Interviewer: The target is a DUF5678 domain-containing protein from Cyanophyceae, with this sequence: MSMSEISVEELAGILEKDNQWLADHYDDLIQKYPGKTVAIENGEVVAVGNDYGDVYRPFLKEKRLVMPLVVEVPHPDDRHDGVLLSFR

The starting binder is an antibody Fv: VH: EVQLVESGGGLVQPGGSLRLSCAASGFTFSLFDMHWVRQAPGKGLEWVASIELVLGRTSYADSVKGRFTISADTSKNTAYLQMNSLRAEDTAVYYCAREHPQGRPIPPDDPDDDGIYWGQGTLVTVSS VL: DIQMTQSPSSLSASVGDRVTITCRASQSIFSQLAWYQQKPGKAPKLLIYSASFLQSGVPSRFSGSRSGTDFTLTISSLQPEDFATYYCQQSRVYPYTFGQGTKVEIK

Structure prediction before any mutation:
């Protein structure tokens, strides 16, 4: 039995929770972290950095079931409508 | 070893229908997003459709909306592209590709691997 | 829809040359840009993801960078096996869109 396998139901729960949290808090992220990149996990900002690589690379060294959601936060002036799908 | 094998291409008349298959192996199929991307002869790449198997969402390019349907059968580890009302401009090599949902690596994939893999394609020719 | 304007459409260079290919997005896509290499008769191969990350197994002579909505693929020292067509692709929003491609020919 491998700890490295995740069920569809578990992954769906993680994706849906993070999507809903991001939608609910997008305006707050823009206010708190304009122009930053953030990592989100379990309804919390767990890392902040200046670009994707600074935020993502430290997590590569950790044993994890799923990597955190890493989102680039716009400046208020560059904001567009809504929260969009994250894709690497 | 991750493998994607497209099939179902061929010659069809305008207005006809064709179903493409993408048989997947070497990974847990139901955990991934699947895409169809096409390339007309001598031309560039065009995204066609996506299905997000975990979240159950589908998306289509405007050029194919209403004519093409992406689907999957997780019991067969196979994604499909049903193509109806085919036109000459649909002539292309059709590739399937897989992707991590939200770009988030999932085990057992290496977190340094973006998780994007492509098949070798299947040719669809729409001609009188 | 986001248009990806890629340039040049083709170029010729010698082995050892530094080659630069650019893509411009019609609106902000953050770093959600990939670079692909495609050889005749083959599927595209991912080179760079998230604008600047080198995909595993890709030679270090390939690199990517971003300045606003302008993205650059650089090959620091062109090799004979780098003869191919290169595409950028944005993944910020559906529909995902590609640049029109850049054909690189070795002199």
């Amino acid at each position: 039995m491998s700890m490295s396998e995740i069920s569809v139901e578990e992954l769906a729960g993680i994706l849906e929770k993070d999507n809903q949290w991001l939608a609910d808090h997008y305006d707050d992220l823009i206010q708190k972290y304009p122009g930053k990149t953030v990592a989100i996990e379990n309804g919390e900002v767990v890392a902040v950095g200046n670009d994707y690589g600074d935020v993502y690379r430290p997590f590569l060294k950790e044993k994890r079931l799923v990597m955190p959601l890493v989102v680039e936060v716009p400046h208020p002036d560059d904001r567009h409508d809504g929260v969009l799908l994250s894709f690497r | 070893e991750v493998q994607l094998v497209e099939s179902g291409g061929g010659l069809v008349q305008p207005g006809g229908s064709l179903r493409l298959s993408c048989a997947a192996s070497g990974f847990t199929f139901s955990l991934f997003d699947m895409h169809w991307v096409r390339q007309a002869p001598g031309k560039g790449l065009e995204w066609v459709a996506s299905i997000e198997l975990v979240l159950g969402r589908t998306s289509y390019a405007d050029s194919v909306k209403g004519r093409f349907t992406i689907s999957a059968d997780t019991s067969k580890n196979t994604a499909y592209l049903q193509m109806n009302s085919l036109r000459a401009e649909d002539t292309a090599v059709y590739y399937c590709a897989r992707e991590h949902p939200q770009g988030r690596p999932i085990p057992p994939d290496d977190p340094d691997d973006d998780g994007i893999y492509w098949g070798q394609g299947t040719l669809v020719t729409v001609s009188s | 829809d986001i248009q990806m304007t890629q340039s040049p459409s083709s170029l010729s260079a010698s082995v050892g040359d530094r080659v630069t290919i650019t893509c411009r997005a019609s609106q902000s896509i953050f770093s959600q840009l990939a670079w692909y290499q495609q050889k005749p008769g083959k599927a595209p191969k991912l080179l760079i993801y998230s604008a600047s990350f080198l995909q595993s197994g890709v030679p270090s002579r390939f690199s990517g960078s971003r300045s606003g909505t302008d993205f650059t693929l650089t090959i620091s020292s062109l090799q004979p096996e780098d003869f191919a067509t290169y595409y950028c692709q944005q993944s910020r929003v559906y529909p995902y869109t590609f640049g029109q491609g850049t054909k690189v020919e070795i002199k």

Where do they meet?

Designer: All structures and outcomes here are computed, not measured. Numbering is sequential along each chain, and HC and LC mark the binder's heavy and light chains. The HC loops cover a hydrophobic target surface that includes V8, L11, L15 and M67, with HC R104 forming a salt bridge to target D18. The LC lies against target Y52, G53, R57, E72 and L84.

Interviewer: What happens with HC T28->N/D114->W and LC F53->D/S91->I?

Designer: This mutant ranks far lower than the starting design, which stays the reference. No reliable complex emerges. LC F53 normally rests against target Y52, G53 and R57, and a short, charged aspartate probably cannot replace that ring, though the other substitutions may contribute.

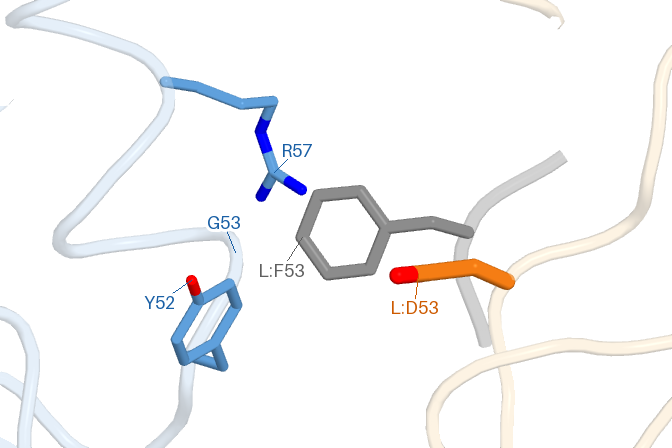
LC F53->D is shown with target Y52, G53 and R57, the old side chain gray, the new one orange and the target blue. Dashes in these pictures mark polar contacts in a single prediction; the discussion ignores those that don't recur across predictions.

Interviewer: How about HC L31->V/V54->T and LC S31->R/Y49->R?

Designer: That set is predicted to weaken binding greatly, and the binder's placement becomes uncertain. In the reference, HC L31 and V54 together cover target I6, V8, L11 and A12, so shortening one and making the other polar may spoil hydrophobic packing. The LC serine that hydrogen-bonds to target E72 is also gone.

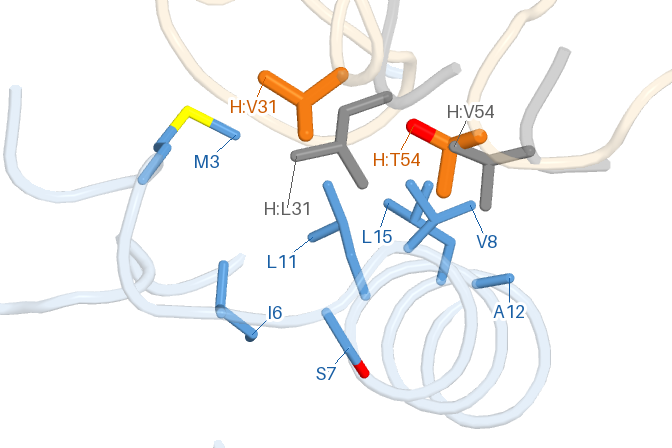
HC V54->T/L31->V appears beside target I6, V8, L11 and A12.

Interviewer: And HC E52->F/D114->E with LC Q32->L/Y96->I?

Designer: It ranks lower. LC L32 packs against target F87 and R88, where glutamine only grazes F87, but LC R92 loses target L84. The other three positions have no consistent target contact before or after, so the contacts leave the drop largely unexplained.

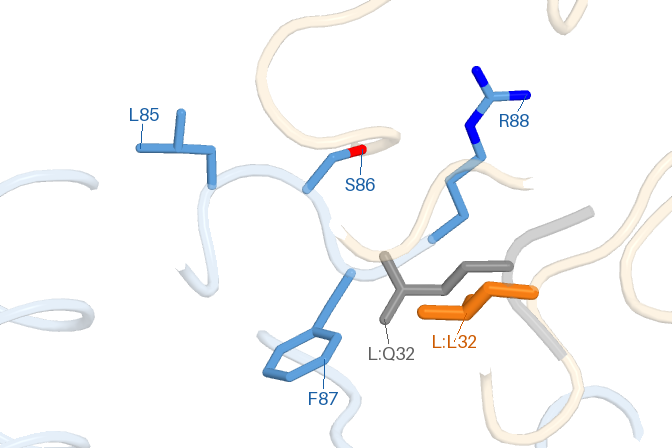
LC Q32->L is drawn with target L85, S86, F87 and R88.

Interviewer: What does HC P107->T with LC Q32->L/Y49->D/R92->D do?

Designer: The ranking is essentially unchanged, and the reference stays. HC T107 only brushes target L65, which proline packs against. LC D92 gives up arginine's contact with target L84, and HC Q102 loses target L15. A new backbone hydrogen bond between HC P105 and target M67 may offset those losses.

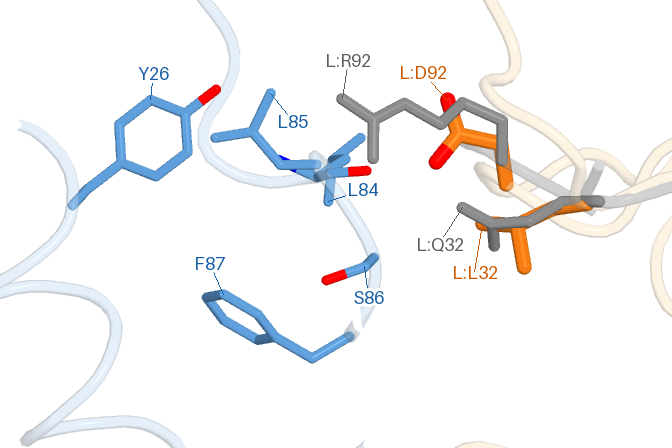
LC R92->D/Q32->L is shown with target L84, L85, S86 and F87.

Interviewer: Take HC P101->S/D114->V and LC F30->K/R92->S.

Designer: This one ranks far lower, with no dependable arrangement of the complex. It replaces three packing side chains: HC P101 on target L15, LC F30 on target E72 and LC R92 on target L84. Lysine might seem a natural partner for a glutamate, but it may be a poor exchange for a broad aromatic face.

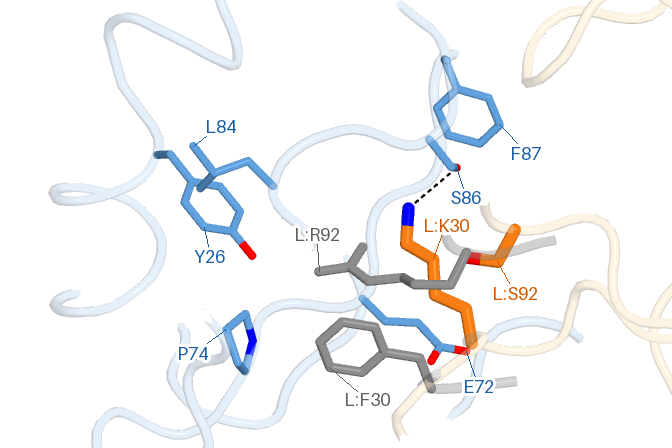
LC R92->S/F30->K appears with target E72, P74, L84 and F87.

Interviewer: What about HC L31->Y and LC F30->W?

Designer: The pair is predicted to strengthen binding and becomes the reference. HC Y31 keeps leucine's packing against target V8 and L11 and adds a hydrogen bond to the backbone of target I6. LC W30 extends the contact from target E72 to V71 and F87. Elsewhere, HC R57 gains a hydrogen bond to the backbone of target R88, while HC P107 loosens from target L65. Both larger rings plausibly help, but their effects cannot be separated.

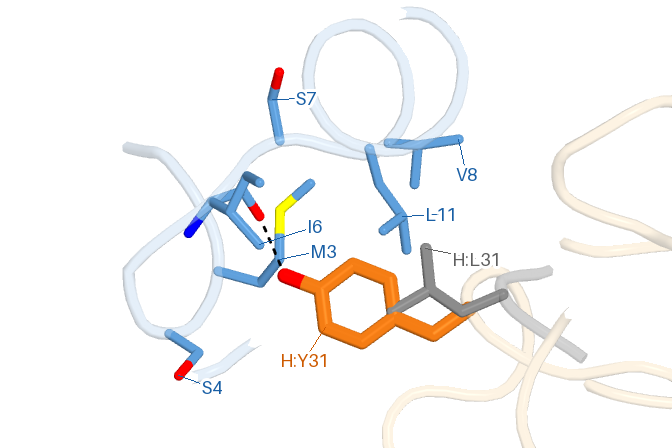
HC L31->Y is drawn among target M3, I6, V8 and L11.

Interviewer: From there, how does HC Y31->V/L55->D/G103->L with LC S28->E fare?

Designer: It ranks far below the new reference, and its docking is unresolved. Valine cannot make the side-chain hydrogen bonds open to HC Y31. HC L55 lies against target A12, L15 and E16, so aspartate would put a negative charge beside both hydrophobic residues and a glutamate, a likely penalty.

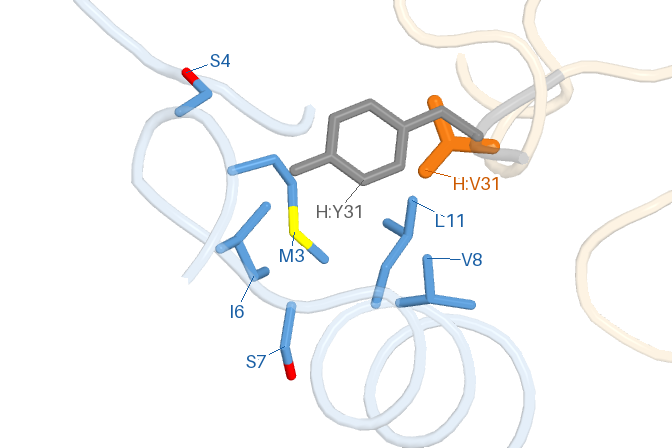
HC Y31->V is overlaid on the earlier design's pose, with target I6, S7, V8 and L11.

Interviewer: And HC T28->Q/P107->L with LC Q32->K/Y96->W?

Designer: This mutant ranks higher, so all four substitutions enter the reference. Where proline only skims target L65, HC L107 packs against target M1, S2, M3 and L65 and forms a backbone hydrogen bond with L65. HC Q28 also reaches target M3, and HC Y31 hydrogen-bonds to its backbone while losing target L11. LC K32 has no steady contact and LC W96 hardly reaches target R88, so gathering in the target's N-terminus seems the likelier explanation.

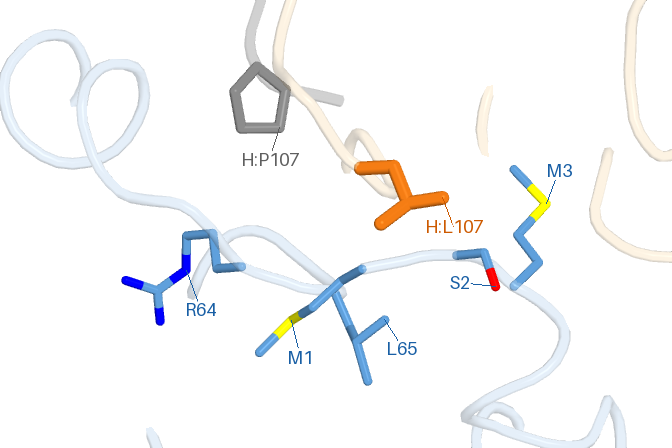
HC P107->L is shown with target M1, S2, M3 and L65, the old binder overlaid on the new pose.

Interviewer: What comes of HC L53->M/L55->P/R104->Q and LC Y94->F?

Designer: They are predicted to weaken binding sharply, leaving no trustworthy pose. HC R104 pairs with target D18, hydrogen-bonds to the M67 backbone and lies along L15 and L69. Neutral glutamine cannot keep that salt bridge. HC P55 may also distort the loop covering target A12, L15 and E16.

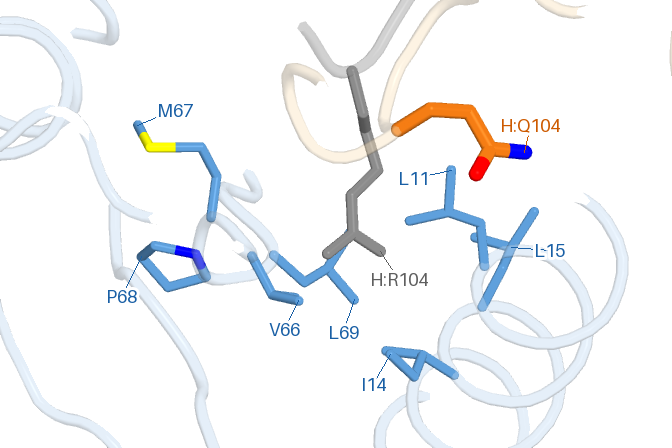
HC R104->Q appears with target L15, V66, M67 and L69.

Interviewer: How about HC Y31->L/L107->P and LC W30->F/R92->N?

Designer: It ranks lower. Three substitutions restore starting residues: HC L31 loses the hydrogen bonds to target M3 and I6, HC P107 keeps target L65 but leaves the N-terminus, and LC F30 keeps target E72 but loses V71. LC S31 gains hydrogen bonds to target E72, apparently too little to compensate. This supports the larger side chains as a group, although LC N92 could contribute to the drop.

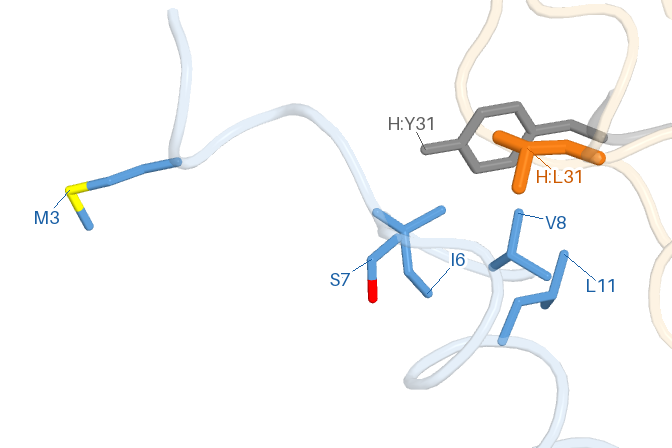
HC Y31->L is drawn with target M3, I6, V8 and L11.

Interviewer: Consider HC Q28->M/P105->W with LC W30->V/S31->L.

Designer: That mutant ranks far lower, and the binder shifts. HC P105 sits against target Y56 and M67, with a backbone hydrogen bond to M67; tryptophan meets target L11 instead, perhaps because it is too bulky for the original spot. HC M28 loses target M3, LC V30 loses target V71, and HC Q102 no longer hydrogen-bonds to target N19.

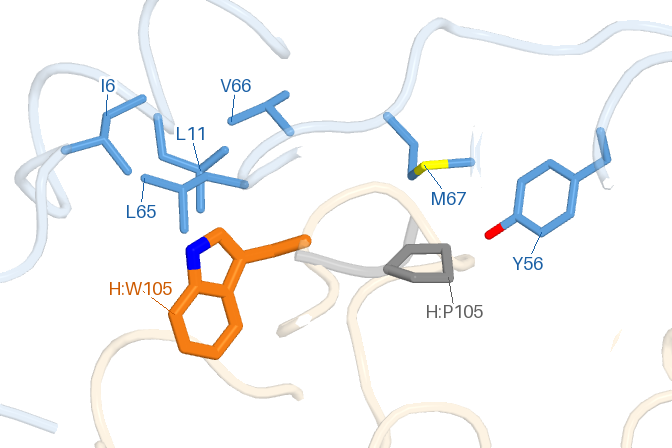
HC P105->W is shown among target L11, Y56, V66 and M67.

Interviewer: What about HC E99->P/R104->H/P108->R and LC V93->I?

Designer: A large weakening of binding is predicted. Two salt bridges vanish, HC E99 to target R88 and HC R104 to target D18. Histidine, shorter and mostly neutral, contacts target L11 instead. HC R108 retains proline's contacts with target L60 and M67, so the lost charge pairs are the more obvious suspects.

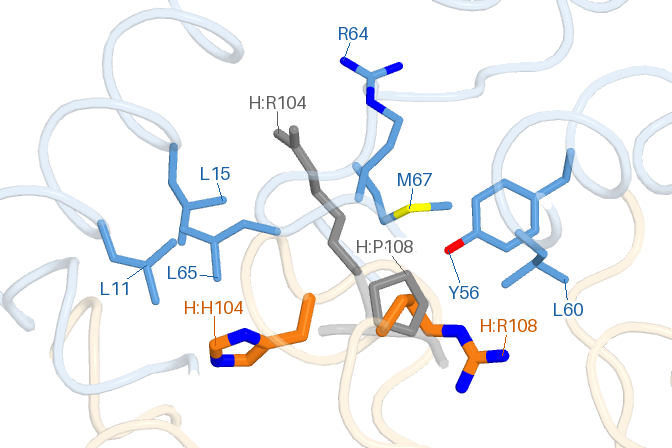
HC P108->R/R104->H appears with target L11, L15, L60 and M67.

Interviewer: And HC R57->K/P111->D/D113->Y/D114->L?

Designer: It ranks higher and takes over as the reference. HC L114 packs against target L60, which aspartate scarcely reaches, and a nonpolar neighbor should suit that leucine better. HC K57 loses the hydrogen bond to the backbone of target R88, while HC D111 and Y113 make no consistent contact. The leucine pairing is a plausible cause, though effects on loop shape remain possible.

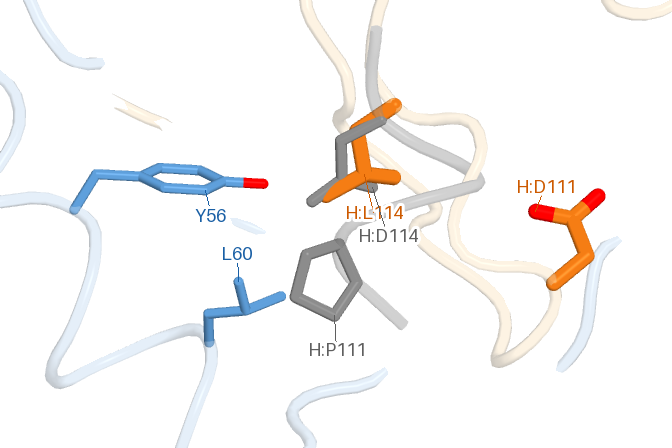
HC D114->L/P111->D is drawn with target Y56 and L60.

Interviewer: How does HC E99->T/R104->F with LC F53->Y/S91->Q compare?

Designer: It ranks far lower, and the binder changes position. The salt bridges to target R88 and D18 disappear again, and HC F104 finds no stable contact, suggesting that hydrophobic bulk cannot stand in for arginine. LC Y53 only grazes target G53 and R57, where phenylalanine also covers Y52 and Y56. LC Q91 loses a backbone hydrogen bond to target R88.

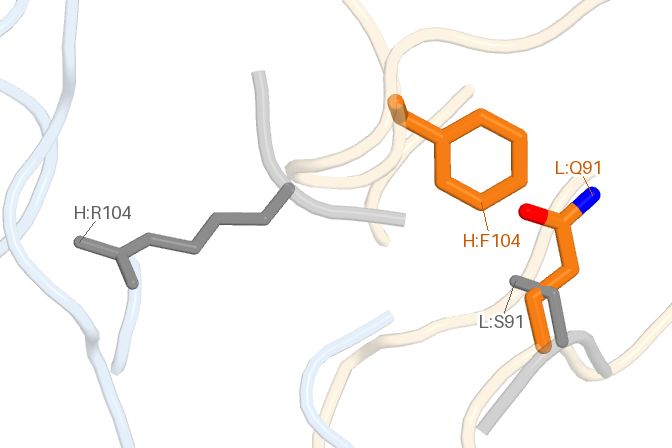
HC R104->F and LC S91->Q are shown with the old binder overlaid on the new pose and no target residue near enough to draw.

Interviewer: What happens with HC P101->E and LC S52->R?

Designer: Together they are predicted to weaken binding greatly. HC E101 meets target R88, whereas proline lightly touches target L11 and L15. LC R52 trades a backbone hydrogen bond to target R57 for salt bridges with D51 and D54. But the binder moves, separating HC R104 from target D18 and costing HC Q102 its bond to target N19 and HC Y31 its packing on target M3. The new charge pairs apparently cannot repay those losses.

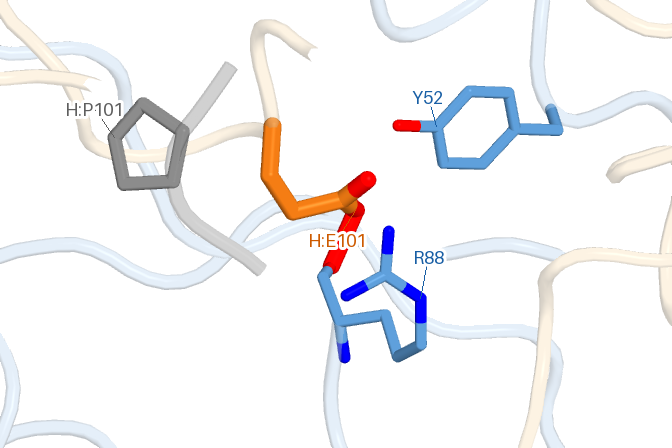
HC P101->E appears with target Y52 and R88, the old binder overlaid on the new pose.

Interviewer: Which design comes out best overall?

Designer: The one carrying HC T28->Q/L31->Y/R57->K/P107->L/P111->D/D113->Y/D114->L and LC F30->W/Q32->K/Y96->W. It ranks far higher than the start, and its interface is predicted with confidence. Its sequence is: VH: EVQLVESGGGLVQPGGSLRLSCAASGFQFSYFDMHWVRQAPGKGLEWVASIELVLGKTSYADSVKGRFTISADTSKNTAYLQMNSLRAEDTAVYYCAREHPQGRPILPDDDDYLGIYWGQGTLVTVSS VL: DIQMTQSPSSLSASVGDRVTITCRASQSIWSKLAWYQQKPGKAPKLLIYSASFLQSGVPSRFSGSRSGTDFTLTISSLQPEDFATYYCQQSRVYPWTFGQGTKVEIK

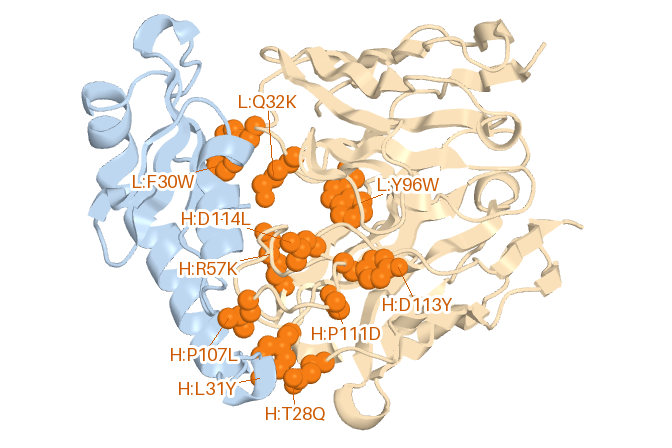
The whole final complex shows the target in pale blue and the binder in pale orange, with side chains that differ from the start as orange spheres.

Interviewer: So what does this target want from a binder?

Designer: The predictions favor broad hydrophobic coverage held in register by a few polar contacts. That means tyrosine at HC 31 along target M3 to V8, nonpolar HC V54 and L55 over target V8 to L15, and leucines at HC 107 and 114 against target M3, L65 and L60. Aromatic LC W30 covers target V71 and E72, and LC F53 covers target Y52 to R57. The polar anchors are HC R104 with target D18, HC E99 with target R88, HC Q102 with target N19 and LC R66 with target E72.

Because substitutions come in groups, each individual preference is an inference. Still, the predictions favor keeping HC R104 and the compact HC P101 and P105, and avoiding short or charged replacements at HC 31, HC 55, LC 30 and LC 53. They also argue against new salt bridges that come at the expense of the existing anchors.